The starting design is a nanobody (VHH) of 124 residues, modelled against a carboxylesterase from Pseudomonadota.

Target sequence: MLEKITLEPQALATASIIWLHGLGADGHDFVPIAEELGLLQVRYIFPHAPVRPISLNNGYPMRGWYDIFGLGLDSQQDEAGIRAMQSEIETLVQDEIARGIPAERILLAGFSQGGAMALQTALRYPHKLAGVLALSTYLPLKPTLATEKHAANQATPIFMAHGTDDSVILPATAAISRDVLRDNGYALEWHTYDMPHSVCAEEIDDIRQFLQRVLS

Starting nanobody: EVQLVESGGGLVQPGGSLRLSCAASGFSFRWSYLSWVRQAPGKGLEWVAVIGPEKARIDYVDSVKGRFTISRDNAKKSLYLQMNSLRAEDTAVYYCARTGWGAYARNVEGIDVRGQGTLVTVSS

A model of the two together, with the target as the first chain:
Amino acid sequence: MLEKITLEPQALATASIIWLHGLGADGHDFVPIAEELGLLQVRYIFPHAPVRPISLNNGYPMRGWYDIFGLGLDSQQDEAGIRAMQSEIETLVQDEIARGIPAERILLAGFSQGGAMALQTALRYPHKLAGVLALSTYLPLKPTLATEKHAANQATPIFMAHGTDDSVILPATAAISRDVLRDNGYALEWHTYDMPHSVCAEEIDDIRQFLQRVLS
Amino acid sequence: EVQLVESGGGLVQPGGSLRLSCAASGFSFRWSYLSWVRQAPGKGLEWVAVIGPEKARIDYVDSVKGRFTISRDNAKKSLYLQMNSLRAEDTAVYYCARTGWGAYARNVEGIDVRGQGTLVTVSS
């Protein structure tokens, strides 16, 4: 369904990471990060978001997982778009299971808008996943989490990271998402770095350590 | 502290070439999106080119495609712009900049830090 880049490990894959890029990027963005991580036996799936008009950008078409009306705390969210994309990402997870990777060895990762989709999907998924990387992002559809979360992923580890100078998704927005997740009983790692809406070397080292633990 | 220092500007005749350099320090250069932007006399800031981490996502404004080449050297923490077949309309102060990931690759709104600039004058 979604077009994607697949990065196969040299050895037989025993785990998969589905990695969702940010608004306006594509599946190539995180390929160099995956190569730097140096994990053996991990298959990476980098889907491309569909091209769609984005309301926040006056309808200009770009790759987006869902529409964005605003990034403020009270901004309307594209619930229908988020839920439609949740189904597409679940298909990617099911495809990896069909290829022989058990759900508990599949991790959802995302940056910005892609991180929102990783959280939305993983916390409602009916089989335990390996973990979630939620990078420079926020928790979408926050009021629905308590009633929609699935017990299978209550103990699933979450890595959350954010730039202290992020002017696209403000640190306060990310902190509210962190607190909602904590209030819902999730165990999460919370990391901040001196950077804007970006990725840095220290973050990659911390991601590597997390992935080594959860995919061991 | 984050620093970006441009060099290599000067006076050149139409059809000529220049190579701009940018020395970077104080941040994760390897994992940053980097761009060149320019400001012609009396005009606003214009995005010219961008290069992503590990040379991913190289792109140019249409007016310079085929004439300009952006490149980076991660070991030297340096960004470059090779400018060939220069035209009078390329006259501007050129700035090296760091931008955010994602939708910010092709615009000036994503710039969070830039240098002081280097002047390029294309004139006969």

All structures and binding effects described here are computed, and none is measured. Numbering is sequential along each chain and follows no antibody scheme.

In the nanobody's CDR1, Trp31 lies against target Pro32, Ile33, Glu36, Ala201 and Ile204, while Ser28, Arg30 and Tyr33 add polar contacts. In CDR2, Arg57 forms salt bridges with target Asp26 and Asp29. From CDR3, Trp101 nestles among target Asp29, Phe30, Ile33, Phe111, Ser198 and Val199. The same loop sets Ala103 against target Leu23 and Met62, Tyr104 against target Val168, and Arg98 and Asp112 against target Pro196. Each mutant is built on the best design so far and compared with it.

The first mutant carries p.Gly100Ser in CDR3, and its predicted affinity is much lower. Glycine only grazes target His197, whereas serine rests against it. Elsewhere, binder Tyr33 gains packing with target Asp29, but binder Trp31 loses target Ala201 and binder Trp101 loses target Ile33. In this setting, the added side chain may unsettle the tryptophans.

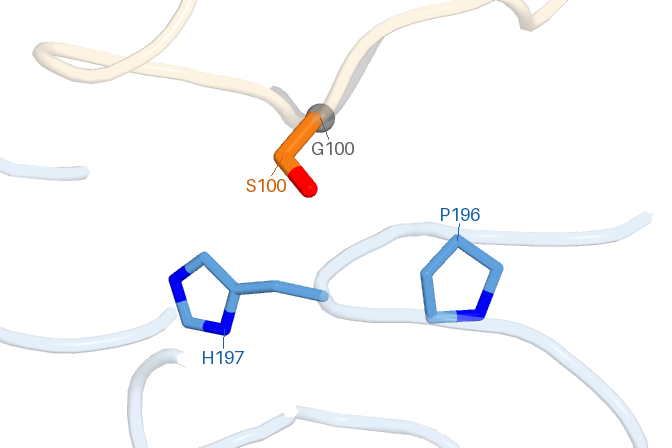
The p.Gly100Ser site beside target Pro196 and His197, with the old side chain in gray, the new one in orange and target residues in blue. Throughout, dashed lines are the polar contacts of just the one model drawn; the text follows the consensus of the predictions, so the two can differ.

Combining p.Arg30Ile in CDR1 with p.Gly100Tyr in CDR3 is computed to be strongly unfavorable. The mutant cannot be placed reliably on the target, so its contacts are unknown. Isoleucine cannot reproduce the arginine's salt bridge to target Glu36, and tyrosine may be too bulky beside target His197, but the two effects cannot be separated.

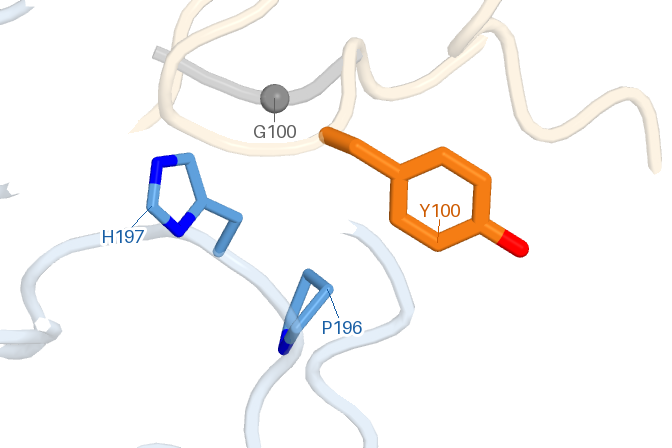
The p.Gly100Tyr mutation laid onto the earlier design's pose, with target Pro196 and His197.

The pair p.Glu54Asp in CDR2 and p.Arg98Ser in CDR3 is predicted to diminish binding greatly. The original glutamate leans on target Pro32 and the arginine on target Pro196, a reminder that long charged side chains also offer packing surface. Both replacements are shorter and might fail to reach the prolines, though there is no dependable pose to confirm this.

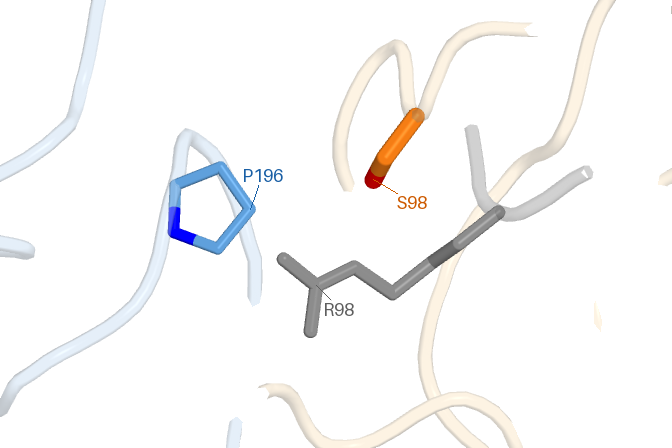
The p.Arg98Ser site with target Pro196.

With p.Trp31Phe in CDR1 and p.Ala103Ser in CDR3, predicted affinity is far lower. Phenylalanine offers less surface to the target helices that tryptophan spans. Serine adds a hydroxyl where alanine meets the nonpolar target Leu23 and Met62 and makes a backbone hydrogen bond with that leucine. The new pose is uncertain, and either change could contribute.

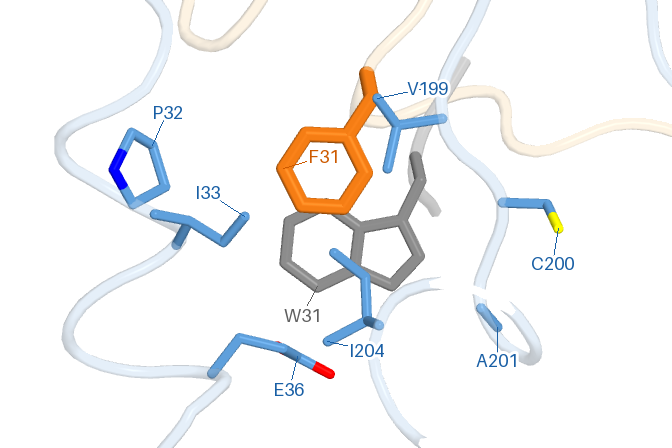
The p.Trp31Phe site among target Pro32, Ile33, Glu36, Val199, Cys200, Ala201 and Ile204.

Two CDR3 mutations, p.Arg98Ile and p.Ala103Trp, are together computed to be highly unfavorable. A shorter, branched side chain replaces the arginine on target Pro196, and a large indole replaces the methyl group beside target Leu23. Crowding is plausible, but no convincing bound arrangement emerges to show it.

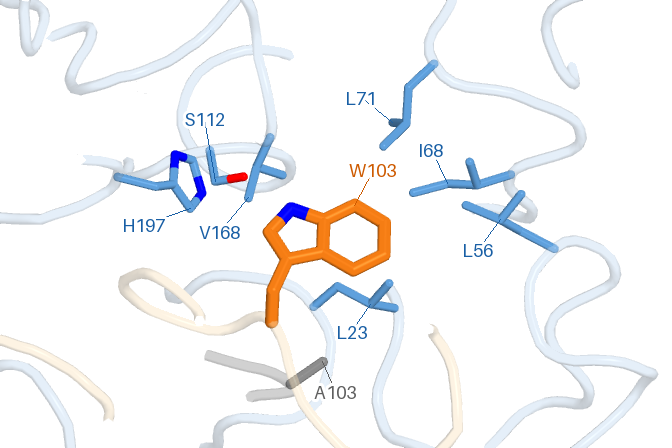
The p.Ala103Trp site, with target residues including Leu23, Leu56, Leu71 and His197.

On its own, p.Asn107Ser in CDR3 is predicted to boost binding. Neither asparagine nor serine keeps a steady contact with the target, so the contacts do not explain the gain. An effect on the loop's conformation is one possibility. This mutant replaces the starting sequence as the best design so far.

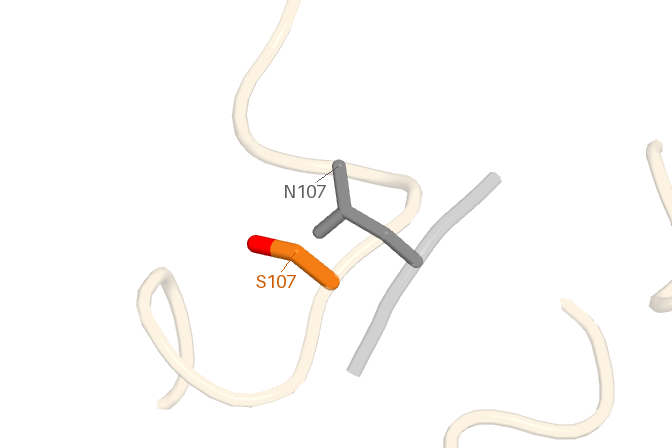
The p.Asn107Ser site, with no target residue near enough to draw.

Adding p.Gly102His and p.Tyr104Leu, both in CDR3, gives a much lower predicted affinity. Beforehand, the glycine just brushes target Leu23 and the tyrosine lies on target Val168; afterward, the binding mode is unresolved. Histidine may need room or backbone geometry that this loop cannot provide, although the leucine's share is unknown. Neither mutation is kept.

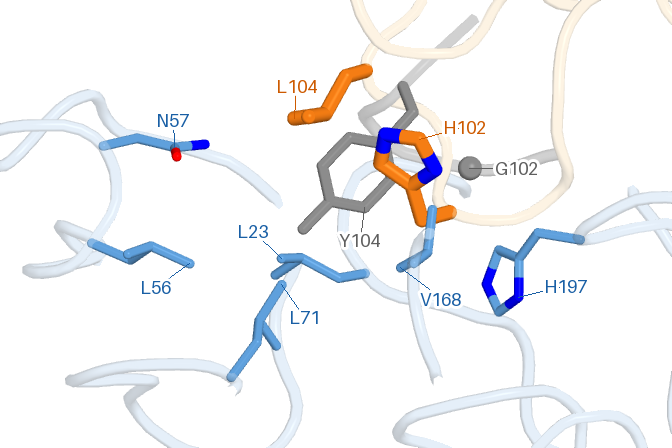
The p.Gly102His and p.Tyr104Leu mutations laid onto the earlier design's pose, near target Leu23, Leu56, Val168 and His197.

The mutant with p.Ser28Lys in CDR1 and p.Asp112Tyr in CDR3 is computed to be very unfavorable. Serine fits against target Cys200 and hydrogen-bonds to the backbone of target Ala201, while aspartate adjoins target Pro196. Both replacements are larger and make the binder more positive. They may spoil these close fits, but the complex is too uncertain to tell.

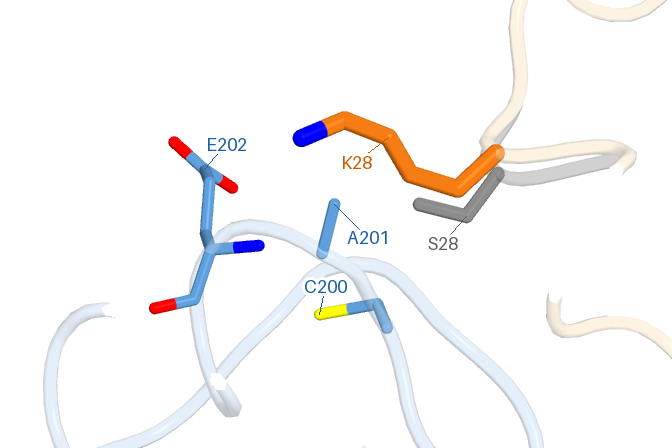
The p.Ser28Lys mutation laid onto the earlier design's pose, with target Cys200, Ala201 and Glu202.

In CDR2, p.Glu54Ser with p.Lys55Asp yields a higher predicted affinity. Serine keeps the glutamate's contact with target Pro32, and position 55 has no lasting target partner before or after. The gains appear nearby: binder Tyr33, Ala56 and Arg57 now settle against target Asp29, His28 and Asp26, respectively. The pair may help the loop seat more closely, though neither mutation can be credited alone. Both are carried forward with Ser107.

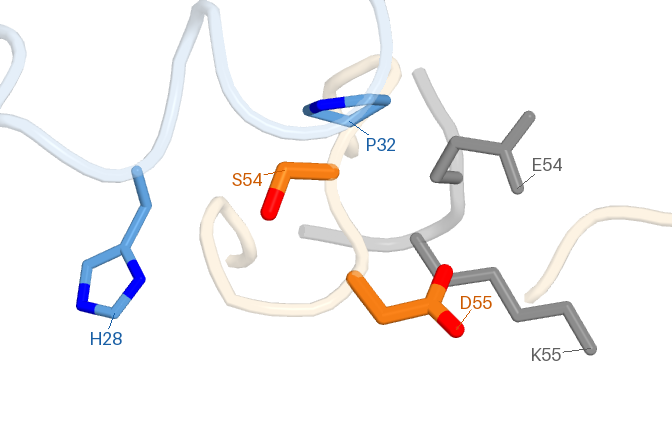
The p.Glu54Ser and p.Lys55Asp sites with target His28 and Pro32.

The CDR3 mutation p.Tyr104Met leaves predicted binding essentially unchanged. Methionine meets target Val168 as tyrosine does, which suggests that a flexible nonpolar chain can stand in for the ring and that the hydroxyl adds little. The best design so far retains tyrosine.

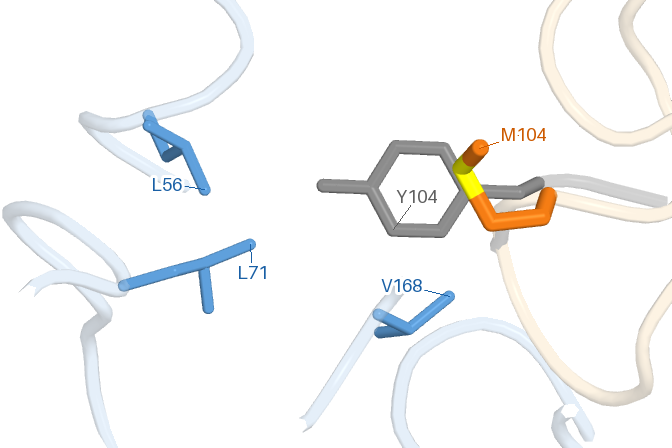
The p.Tyr104Met site with target Leu56, Leu71 and Val168.

Back in CDR2, p.Ala56Asn is predicted to diminish binding. Alanine's packing against target His28 gives way to a hydrogen bond with the same residue. Meanwhile, binder Tyr33 loses its packing with target Asp29, as does binder Arg57 with target Ala25 and Asp26. A new hydrogen bond must pay for the water it displaces, and this one apparently fails to offset the looser fit around it. Alanine stays.

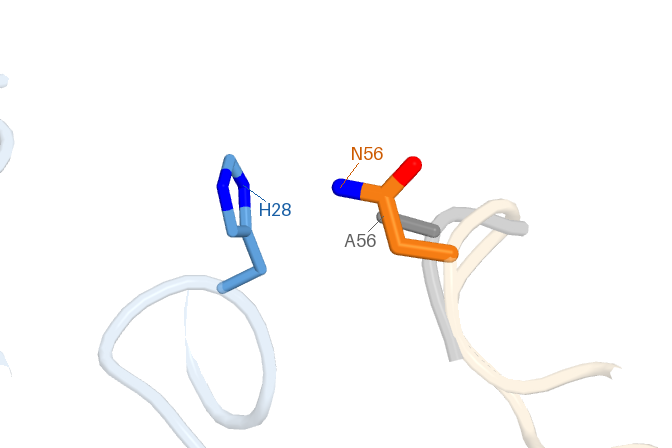
The p.Ala56Asn site with target His28.

Made together in CDR3, p.Gly100Ser and p.Tyr104Met are computed to be favorable. Serine makes fuller contact with target His197 than glycine does, while methionine only skims target Val168, where tyrosine sat closely. Recall that the serine alone is strongly unfavorable in the starting design's prediction, and the methionine alone is neutral. This time the tryptophans lose no contacts. The serine's effect therefore seems to depend on its surroundings, whether Met104, the mutations already adopted, or both. The pair joins the best design so far.

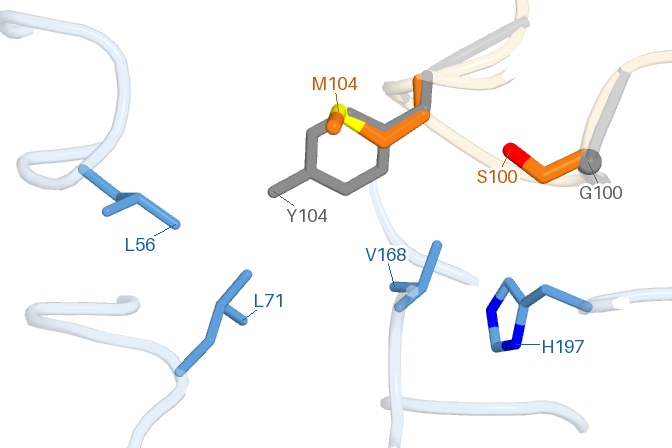
The p.Gly100Ser and p.Tyr104Met sites with target Leu56, Leu71, Val168 and His197.

For p.Trp31Leu in CDR1 plus p.Trp101Ser in CDR3, predicted affinity is drastically lower. Binder Trp31 covers a broad patch, now including target Cys200. Binder Trp101 fills a largely hydrophobic site, hydrogen-bonds to target Ser198 and pairs its backbone with that of target His197. No trustworthy pose remains, probably because removing both indoles sacrifices so much buried surface.

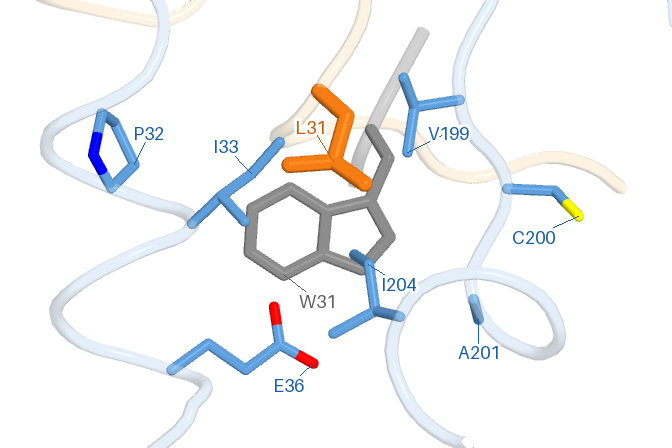
The p.Trp31Leu site, with target residues including Pro32, Ile33, Cys200 and Ile204.

Pairing p.Trp31Phe in CDR1 with the CDR3 reversion p.Ser100Gly is computed to be unfavorable. Phenylalanine holds on to target Ile33, Glu36, Ala201 and Ile204 but gives up Pro32 and Cys200, and glycine scarcely reaches target His197. Binder Arg30 regains its salt bridge to target Glu36, which the best design so far lacks, but this seems not to cover the lost packing. The mutant is set aside.

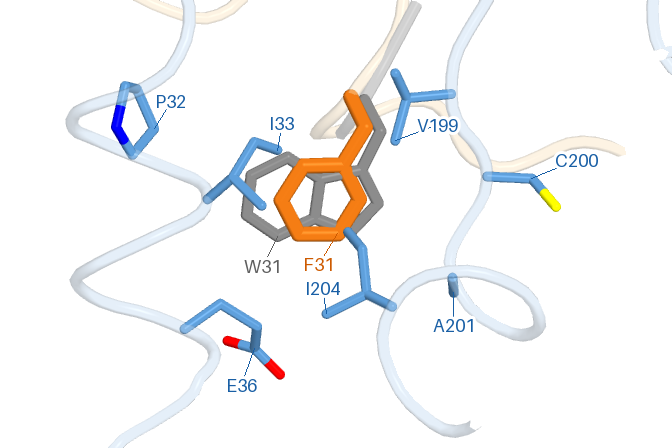
The p.Trp31Phe site, with target residues including Pro32, Glu36 and Cys200.

When p.Trp31Phe is instead joined by p.Ala56Lys in CDR2, predicted affinity is about level with the best design so far. Phenylalanine shows the same reduced footprint, the binder's Arg30 salt bridge returns again, and lysine preserves alanine's packing against target His28. Comparison with the previous mutant hints that losing Ser100 is the costlier change there, although lysine could be compensating here. Neither mutation is adopted.

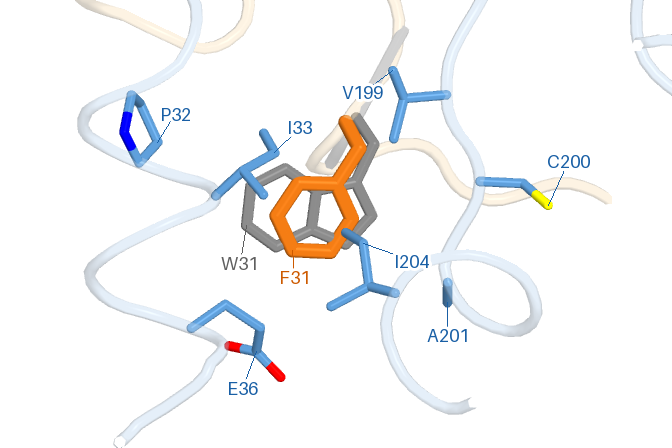
The p.Trp31Phe site, with target residues including Ile33, Ala201 and Ile204.

Introducing p.Ser28Leu in CDR1 and p.Gly102Val in CDR3 is predicted to diminish binding sharply. Leucine touches target Cys200, Ala201 and Ile204 but lacks serine's hydrogen bond, and valine meets target Ala25 where glycine lay lightly by target Leu23. The whole nanobody shifts. Its Trp31 trades target Cys200 and Ala201 for Phe30, and its Ser54 leaves target His28. Its Arg30 pairs with target Glu35, and its Trp101 reaches target Leu71. The added bulk seems to force a poorer fit despite these new contacts.

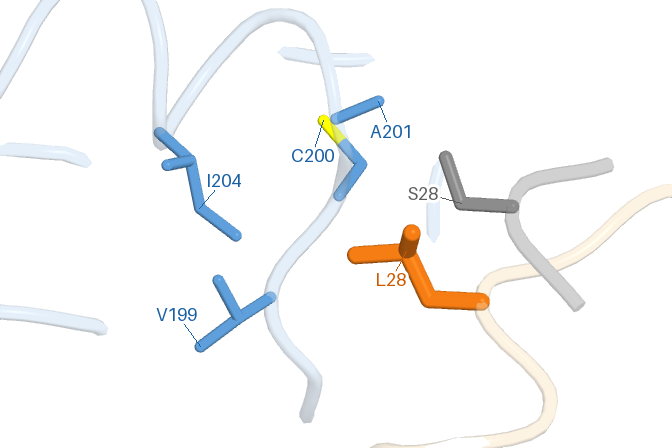
The p.Ser28Leu site with target Val199, Cys200, Ala201 and Ile204.

The combination of p.Tyr33Lys in CDR1 and p.Arg98Leu in CDR3 is computed to be strongly unfavorable. A salt bridge replaces tyrosine's hydrogen bond and packing with target Asp29, while leucine keeps little of arginine's contact with target Pro196. Binder Ser54 and Ala56 lose target His28, and binder Arg57 loses a hydrogen bond to the backbone of target Gly24. New contacts from binder Arg30 to target Glu36 and binder Met104 to target Met62 apparently cannot make up for this.

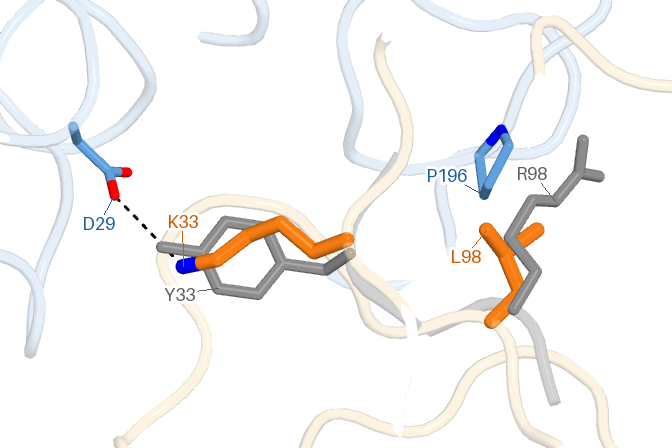
The p.Tyr33Lys and p.Arg98Leu sites with target Asp29 and Pro196.

The best design overall carries p.Glu54Ser, p.Lys55Asp, p.Gly100Ser, p.Tyr104Met and p.Asn107Ser. Its predicted affinity is much higher than that of the starting design, and its interface is modelled with confidence.

Final nanobody: EVQLVESGGGLVQPGGSLRLSCAASGFSFRWSYLSWVRQAPGKGLEWVAVIGPSDARIDYVDSVKGRFTISRDNAKKSLYLQMNSLRAEDTAVYYCARTSWGAMARSVEGIDVRGQGTLVTVSS

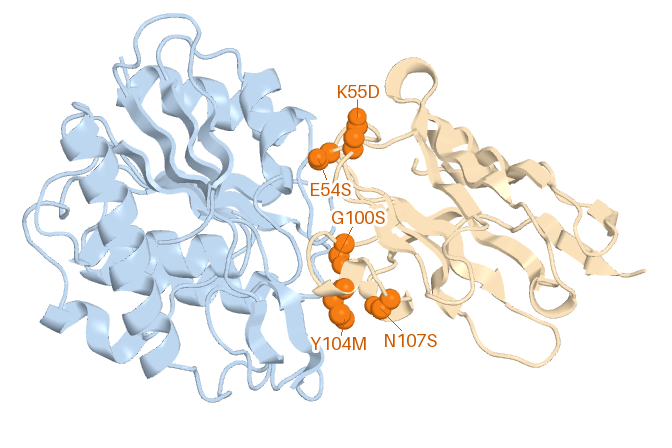
The whole final complex, with the target in pale blue, the binder in pale orange and side chains that differ from the start as orange spheres.

Against this target, the predictions favor large aromatic side chains at binder positions 31 and 101. Trp101 occupies the site around target Phe30, Ile33 and Phe111, and Trp31 spans the neighboring helices, where phenylalanine is tolerated in one combination. The acidic target Asp26 and Asp29 suit binder Arg57, supported by Tyr33 at Asp29. Target His28 appears to prefer packing from binder position 56 to an asparagine's hydrogen bond. The favored designs also keep binder Arg98 and Asp112 against target Pro196.

Around these anchors, the predictions favor small binder residues: Ser28, Gly102, Ala103, Ser54 together with Asp55, and Ser107 outside the direct contacts. Ser100 is favored only in the later background that includes Met104. They argue against bulk at positions 28, 102 and 103, shortening Arg98, and removing both tryptophans, with the caution that each of these warnings rests on mutations made in pairs. An extra hydrogen bond or salt bridge is not expected to help if the surrounding packing is lost along the way.